# Shaping a minibinder against the RimM PRC barrel

The target is the PRC barrel domain of ribosome maturation factor RimM from Nostoc sp.: GEDEYHVVDLIGMEVFLQASGDLVGAVVDVIPAGNDLLEVSLHEPVTSDKKPKTVLIPFVKAIAPVVDLQTRRIEITPPPGL

The starting design is a minibinder of 77 residues: ESTLKDYIRKIKRALKTFKKWIKAEPGGEDGDEAKILFANALSTLNRFRVEDAILTGLPLPEKPIGWEDVSDNMPDN

A model of the two together, with the target as the first chain:
């Protein structure tokens, strides 16, 4: 469909919080889970240096409403606790 | 093979997050979305667990992982 994306196109895209414009990180993998999950490698450690972290962002319009292949950016509106 | 085990581990992480999300907003619109994400991820997890058992020559899982099994203590495999 028109919203169909290939995994190869998503790898490396930068992910931003829509509300603040803050860079979250870059997509390193796409995990099939019924709904695809973006694995995002965090730009800065969220914890105080204990572990390198990724976060899993559901690739659905409610959470990732903007995907811009031209600028290679994804904007997310994660719920609290994500 | 290693990709499938990695996906199982990561889907379990996602299920823990989705369950927390559901429990935080059980009656709202965000909670309803989290339930859909949880259900789809759980179904995929259980399919992948069967496929992994077949690929590694191990017995098939006797029962699917369900809501009650998803916790911070759930094993990665």
């Amino acid at each position: 469909g028109e919203d169909e994306y290939h995994v190869v196109d998503l790898i490396g895209m930068e992910v931003f919080l829509q509300a603040s414009g803050d860079l979250v990180g870059a997509v390193v993998d796409v995990i099939p889970a019924g709904n695809d999950l973006l694995e995002v490698s965090l730009h800065e450690p969220v914890t105080s240096d204990k572990k390198p972290k990724t976060v899993l962002i559901p690739f659905v319009k409610a959470i990732a409403p903007v995907v811009d292949l031209q600028t290679r950016r994804i904007e997310i509106t994660p719920p609290p606790g994500l | 093979e290693s990709t499938l085990k990695d996906y199982i581990r990561k889907i379990k992480r996602a299920l823990k997050t989705f369950k927390k999300w559901i429990k935080a907003e059980p009656g709202g619109e965000d909670g309803d979305e989290a339930k859909i994400l949880f259900a789809n991820a759980l179904s995929t997890l259980n399919r992948f667990r069967v496929e992994d058992a077949i690929l590694t020559g191990l017995p098939l899982p006797e029962k699917p992982i369900g809501w009650e099994d998803v916790s911070d203590n759930m094993p990665d495999n």

The site runs from a target strand carrying Asp29, Ile31 and Pro32, through a loop at Ala33 to Asn35, and across Leu37, Glu39, Leu56 and Pro58 to a nonpolar patch around Ile63 and Pro79. Two binder helices lie against it. All structures and binding outcomes here are computed predictions, not measurements.

Each design is compared with the template, meaning the best design so far. Changes always refer to binder residues.

## Helix 2 along the target's loops

The first design combines Leu37Tyr, Asn40His and Thr44Val. Binder Leu37 rests on the target's Asn35 and Pro58, while binder Asn40 and Thr44 hydrogen-bond to its Asn35 and Gly34 backbone, respectively. With these changes, predicted affinity falls. The tyrosine reaches target Val60 and Ile63, and histidine keeps the Asn35 bond. Valine has no hydroxyl to offer Gly34, which may be part of the cost.

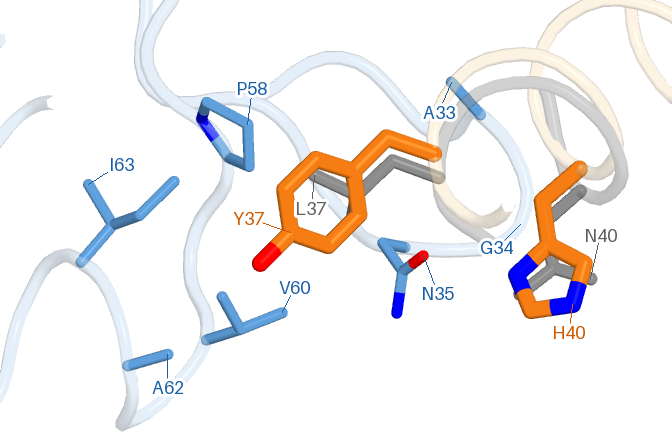
Leu37Tyr and Asn40His near target Gly34, Asn35 and Pro58, with old side chains gray, new ones orange and target residues blue. Here and below, any dashes link polar atoms that lie close in one sampled model; the text counts only contacts that most of the models share.

Ala41Met replaces a small residue whose backbone hydrogen-bonds to that of target Ala33. Against the template, its predicted binding is judged far worse. The bond disappears, and methionine only grazes target Ala33 and Leu37. The backbones probably need to approach more closely than a long side chain allows.

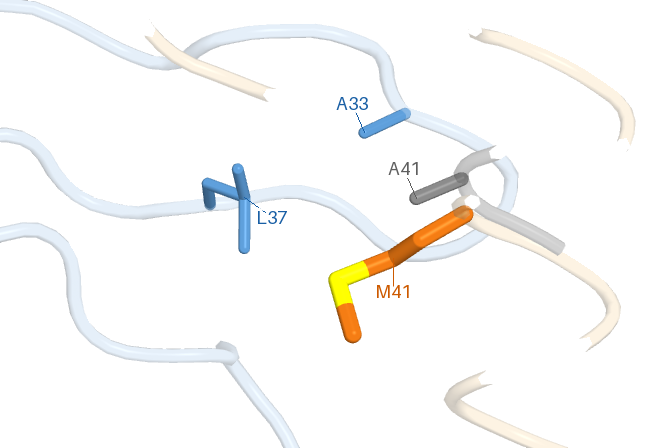
Ala41Met beside target Ala33 and Leu37.

Next come Asp30Met and Leu37Val. The aspartate has no steady partner, and the leucine sits on target Asn35 and Pro58. This pair should come out slightly ahead of the template. Methionine settles on target Ile63 and Pro79, and valine on Pro58 and Val60, plausibly covering the nonpolar patch better. Both changes enter the template.

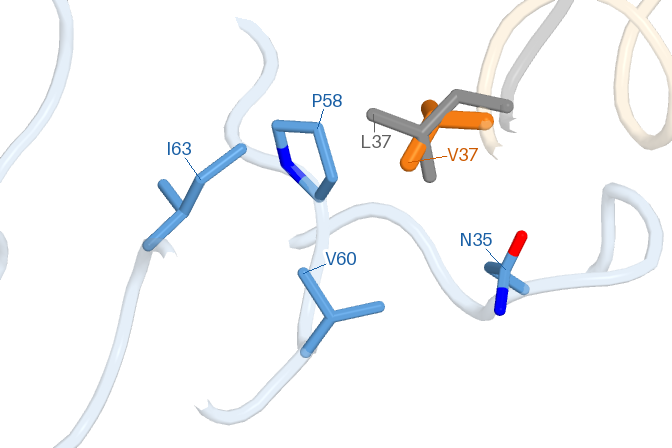
Leu37Val among target Asn35, Pro58, Val60 and Ile63.

## Helix 1 across the strands

Tyr7Trp, Trp21Phe and Ala41Leu arrive together. Binder Tyr7 lies on target Ile31 and Pro32, the tryptophan spans target Pro58, Ile63, Pro79 and Leu82, and the alanine makes its backbone bond. These changes severely undermine the modelled interaction. Position 7 keeps its partners, but phenylalanine reaches only target Pro79 and Pro80, and the bond to Ala33 is lost again. Given the Ala41Met result, bulk at position 41 is a likely contributor.

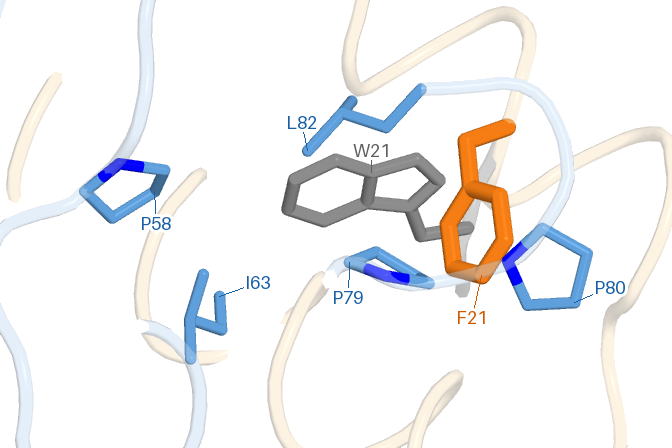
Trp21Phe with target Pro58, Ile63, Pro79, Pro80 and Leu82.

Another design joins Lys10Tyr, Phe18Tyr and Phe48Trp. The lysine touches target Ile31 and forms a salt bridge with Glu39. Binder Phe18 covers target Leu37 and Pro58, and binder Phe48 skims target Pro32. The combination probably impairs binding. The tyrosine at 18 bonds to the backbone of target Leu56 and the tryptophan finds Ile31, but position 10 moves to target Thr54 and Leu56. Losing the salt bridge, along with some packing by binder Tyr7 and Ile11, may outweigh the gains.

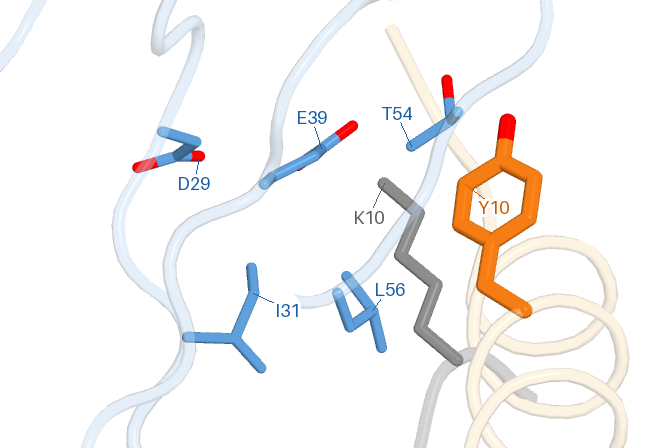
Lys10Tyr near target Ile31, Glu39, Thr54 and Leu56.

Tyr7Leu and Ala14Ile alter the ring on target Ile31 and Pro32 and the methyl group on target Leu56. Introduce both and you get a predicted decline in binding. Isoleucine reaches target Leu37, Leu56, Pro58 and Leu82, but the binder shifts, and its Lys10 and Ile11 leave target Ile31. A larger side chain may gain local contacts while displacing its helix.

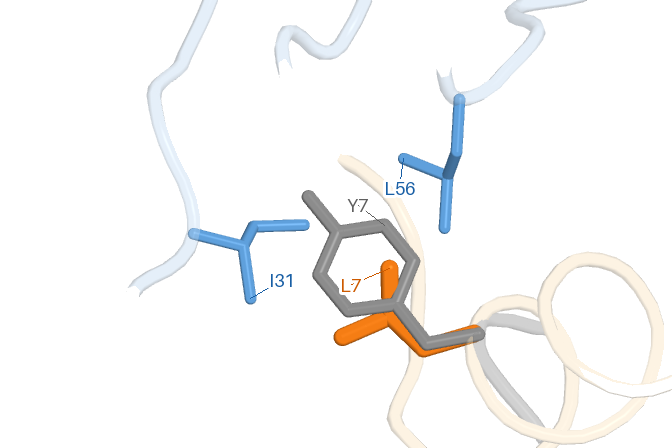
Tyr7Leu by target Ile31 and Leu56, with the old binder laid onto the new pose.

Asp6Arg reverses the charge of a residue with no lasting target contact. With it introduced, predicted affinity rises. Arginine forms a salt bridge with target Asp29. This edge of the site also carries Glu39, so a long, positive side chain likely suits it better than another acid. The change joins the template.

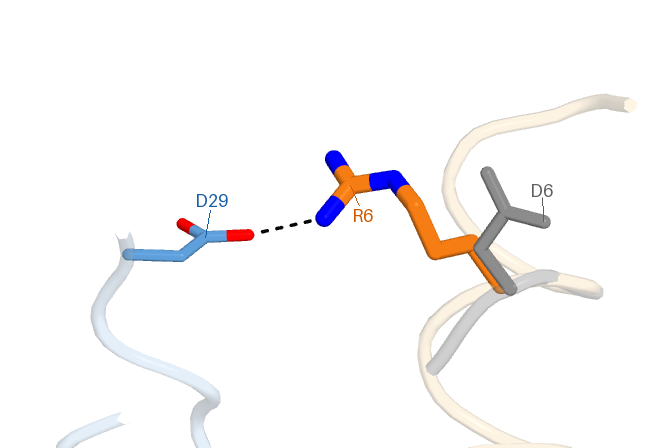
Asp6Arg beside target Asp29.

Lys10Leu, Arg13Thr and Met30Val follow. The lysine pairs with target Glu39, the arginine bonds to target Thr54 and leans on Pro52 and Leu56, and the methionine covers target Ile63 and Pro79. Computed binding is worse than the template's. Leucine retains only target Ile31, valine only Pro79, and threonine has no steady partner. Shorter reach and less positive charge could both matter.

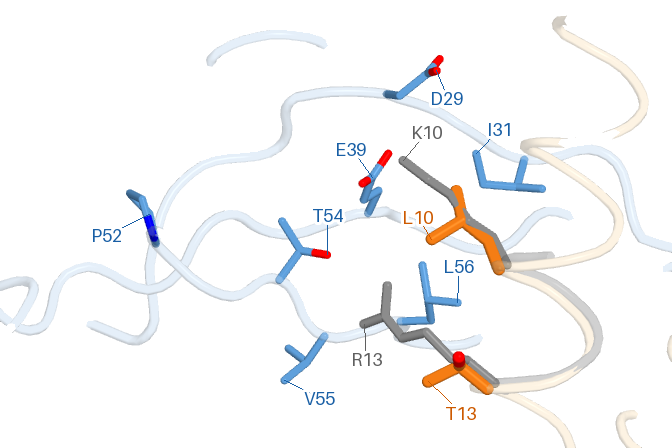
Lys10Leu and Arg13Thr facing target Ile31, Glu39, Pro52, Thr54 and Leu56.

## The contact face of helix 2

Glu33Val, Ala34Leu and Phe48Tyr change a glutamate lying on target Val60 and Ala62, an alanine without a regular contact, and a ring on target Pro32. This design is expected to edge slightly ahead of the template. Valine keeps target Ala62, leucine reaches Pro79, and tyrosine hydrogen-bonds to the Pro32 backbone. Better nonpolar coverage, the new bond or both may help. All three changes are carried forward.

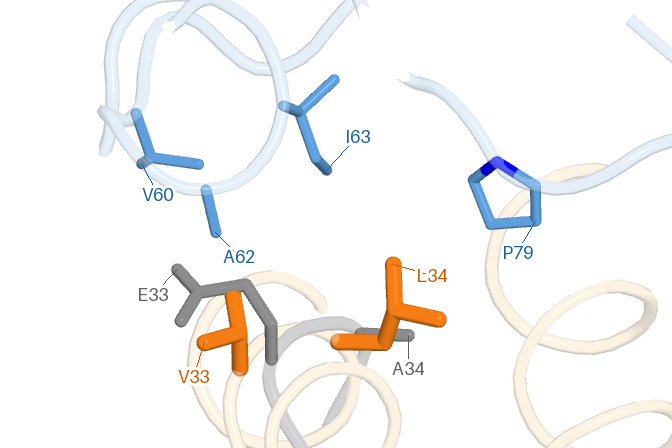
Glu33Val and Ala34Leu near target Val60, Ala62, Ile63 and Pro79.

Val33Phe, Val37His and Ala41Val replace the valine on target Ala62, the valine on target Pro58 and Val60, and the alanine bonded to target Ala33. Owing to these changes, the predicted interaction weakens. Phenylalanine adds target Val60 and histidine bonds to Asn35, but position 41 loses its backbone bond. Even valine may be too large there, although this design does not isolate it.

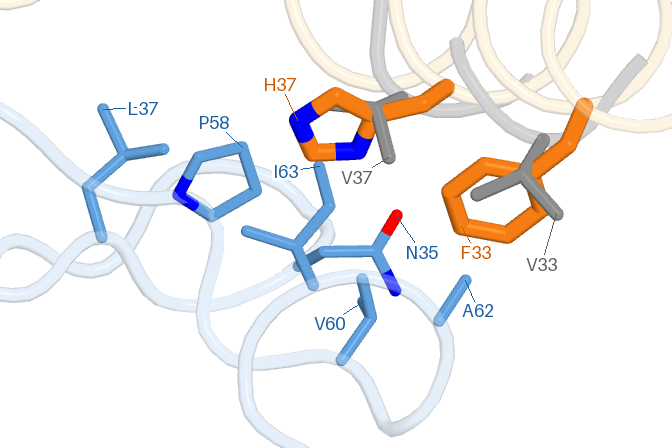
Val37His and Val33Phe with target Asn35, Pro58, Val60 and Ala62.

Asn40Thr and Tyr48Trp swap residues that hydrogen-bond to target Asn35 and the Pro32 backbone. The pair is predicted to make little difference to binding. Both bonds go, while threonine stays against target Gly34 and tryptophan covers Ile31 and Pro32. Packing may compensate, or the bonds may be worth little, since water can satisfy the same groups.

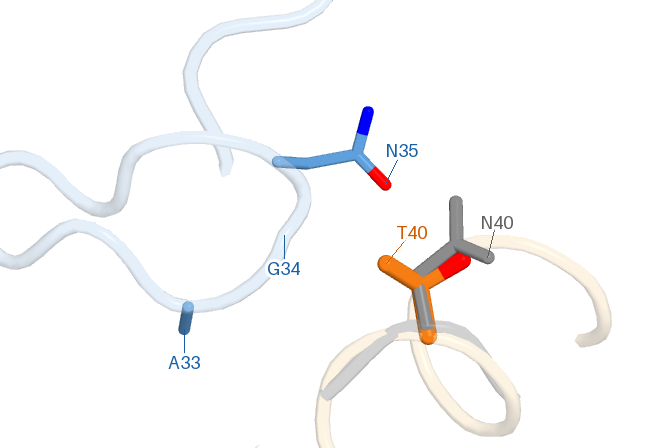
Asn40Thr beside target Ala33, Gly34 and Asn35.

## Helix 1 and the edges of the interface

Tyr7His, Ala24Glu and Ser71Asp involve the ring on target Ile31 and Pro32 and two residues without stable contacts. Make these changes and you get no real shift in predicted binding. Histidine keeps both partners, glutamate brushes target Pro80, and aspartate stays free. A smaller ring seems sufficient at position 7.

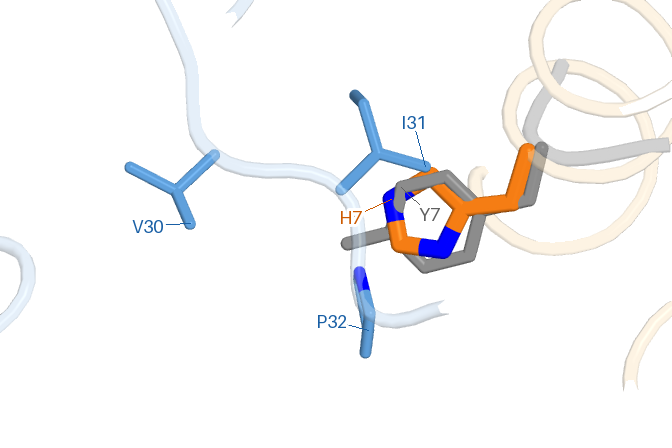
Tyr7His against target Val30, Ile31 and Pro32.

Arg13Ser, Phe18Ile and Asn40Tyr come next. In this template the arginine contacts target Glu39, Pro52, Thr54 and Leu56, the phenylalanine covers target Leu37 and Pro58, and the asparagine bonds to target Asn35. With all three introduced, predicted affinity holds steady. Serine skims target Leu56, isoleucine keeps Pro58, and tyrosine rests on Gly34. Binder Arg6 picks up target Glu39, perhaps offsetting some of the losses.

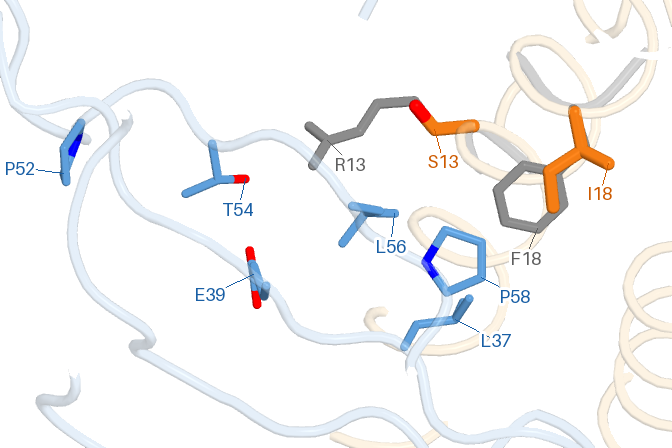
Arg13Ser and Phe18Ile near target Leu37, Glu39, Thr54, Leu56 and Pro58.

Tyr7His now appears alone, again replacing the ring on target Ile31 and Pro32. Its modelled binding is judged equivalent to the template's. Histidine holds the same contacts, suggesting that the tyrosine hydroxyl adds little.

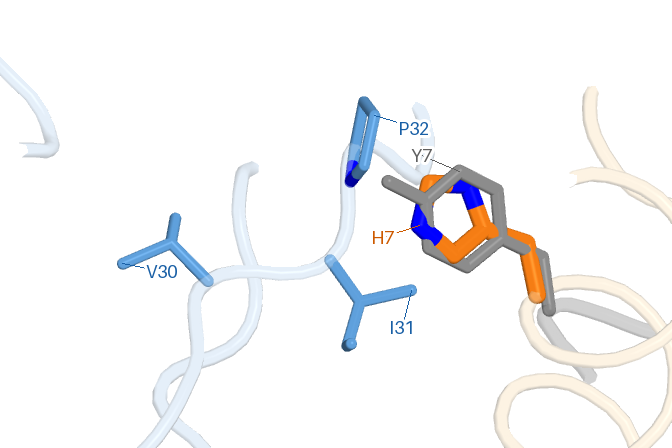
Tyr7His alone, beside target Val30, Ile31 and Pro32.

Lys5Arg, Lys23Glu and Glu25Ala affect helix 1 and the following loop, at positions with no persistent target contact. The design should come out level with the template. None of the replacements engages the target either, which probably explains the result.

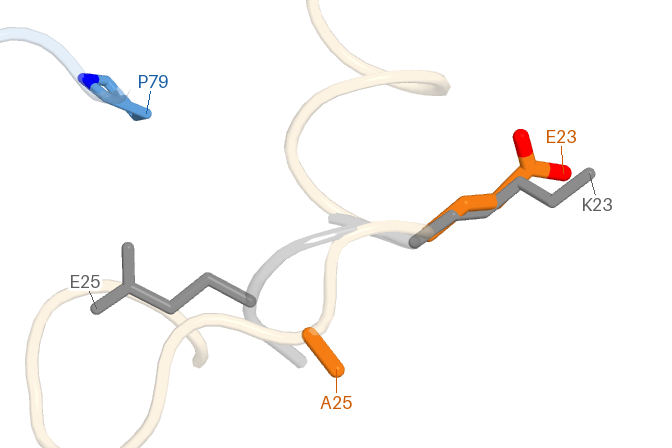
Glu25Ala and Lys23Glu, with target Pro79.

Arg13Trp replaces the arginine that pairs with target Glu39 and bonds to Thr54. The predicted strength of the interaction is essentially undisturbed. Tryptophan finds no steady partner, but binder Arg6 takes up target Glu39 and binder Lys10 bonds to target Thr54. These neighbours appear able to cover for position 13.

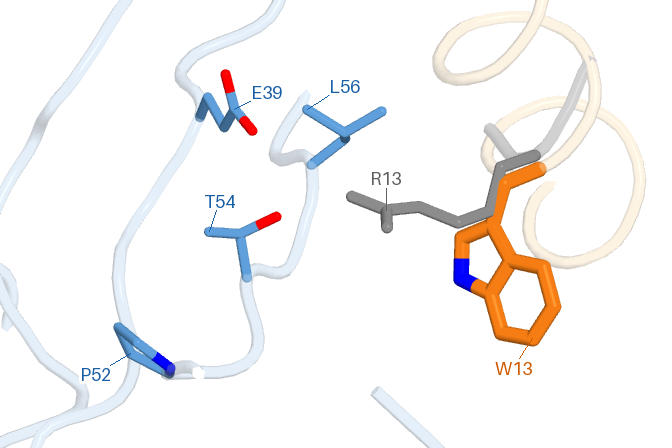
Arg13Trp near target Glu39, Pro52, Thr54 and Leu56.

## Around the target's prolines

Trp21Val and Val33Trp exchange large and small side chains. The original tryptophan touches target Pro58, Pro78, Pro79 and Leu82 and bonds to the Pro80 backbone, while the valine meets target Ala62. The exchange is expected to leave binding about the same. The new valine contacts target Pro79, Gly81 and Leu82, and position 33 keeps Ala62. Binder Thr17 and Phe18 also reach target Leu82, possibly making up for the missing ring.

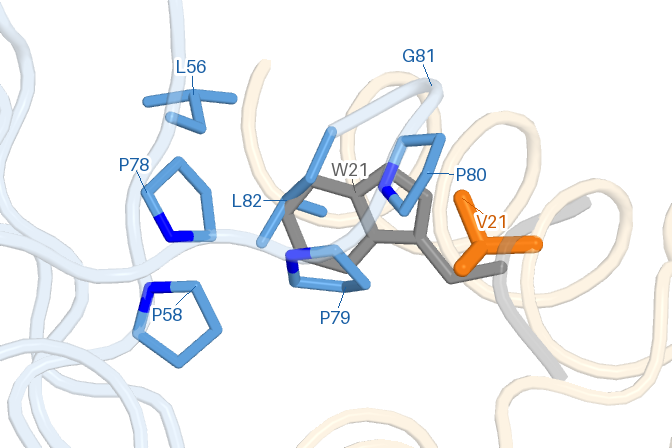
Trp21Val among target Pro58 and the loop from Pro78 to Leu82.

Thr17Val and Val33Ala alter a threonine with no stable partner and the valine on target Ala62. Introduce them and computed binding hardly moves. The new valine only brushes target Gly81, as alanine does Ala62. Neither position seems to bear much load.

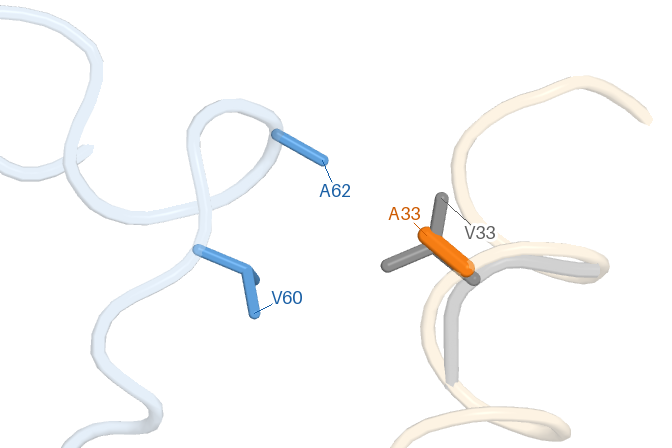
Val33Ala beside target Val60 and Ala62.

Tyr7Val and Phe18Tyr change the rings lying on target Ile31 and Pro32 and on target Leu37 and Pro58. With both in place, predicted affinity stays about level. Valine makes only glancing contact with target Ile31, and binder Arg6 loses its bridge to target Asp29. The new tyrosine preserves the packing at position 18 and bonds to the backbone of target Leu56, which may balance those losses. The template stays unchanged.

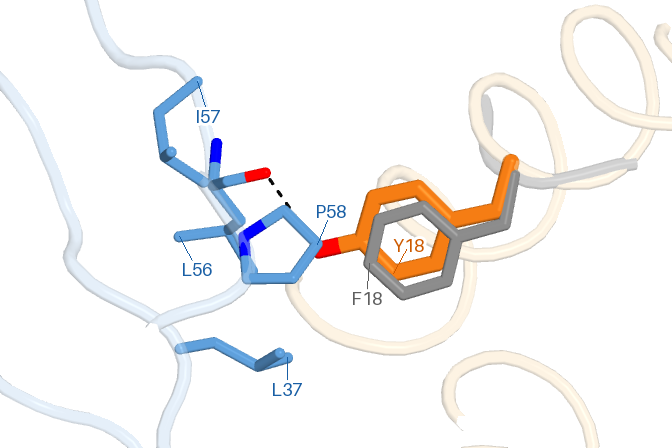
Phe18Tyr with target Leu37, Leu56, Ile57 and Pro58.

## The whole interface

The best design carries Asp6Arg, Asp30Met, Glu33Val, Ala34Leu, Leu37Val and Phe48Tyr. It is predicted to bind far better than the start, with a confidently modelled interface.

Its sequence is: ESTLKRYIRKIKRALKTFKKWIKAEPGGEMGDVLKIVFANALSTLNRYRVEDAILTGLPLPEKPIGWEDVSDNMPDN

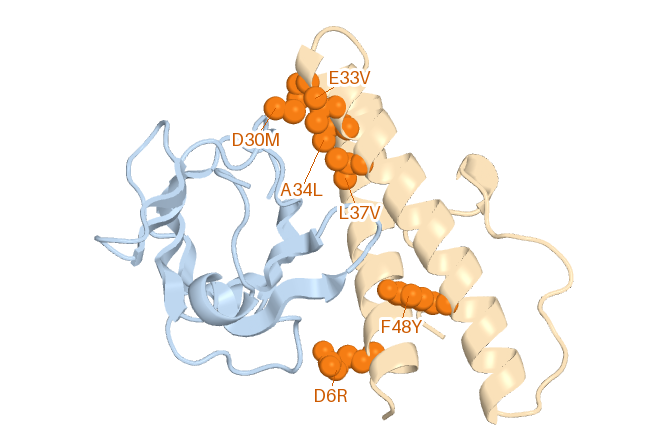
The final complex, with the target pale blue, the binder pale orange and side chains that differ from the start as orange spheres.

On binder helix 1, the predictions favor positive charge facing the target's Asp29 and Glu39. Arginine at 6 is the only improvement traced to a single change. Lysine at 10 looks worth keeping, as both designs replacing it fall behind, though each carries other changes. Nonpolar side chains at binder positions 7, 11, 14, 18 and 21 cover the target from Ile31 through Leu56 and Pro58 to its proline-rich loop.

On helix 2, they favor methionine at 30, leucine at 34 and valine at 37 against the target's Pro58, Val60, Ile63 and Pro79, although these gains are slight and come from grouped changes. They also favor alanine at 41, where the two backbones meet, and possibly threonine at 44 for its bond to target Gly34. Binder positions 7, 13, 18, 21, 33, 40 and 48 accept substitutes in at least some combinations.

The predictions argue against an acid at binder position 6 and suggest caution with bulk at 14. Above all, they favor keeping position 41 small: every design with a larger residue there loses the backbone bond to target Ala33 and is predicted to bind less well.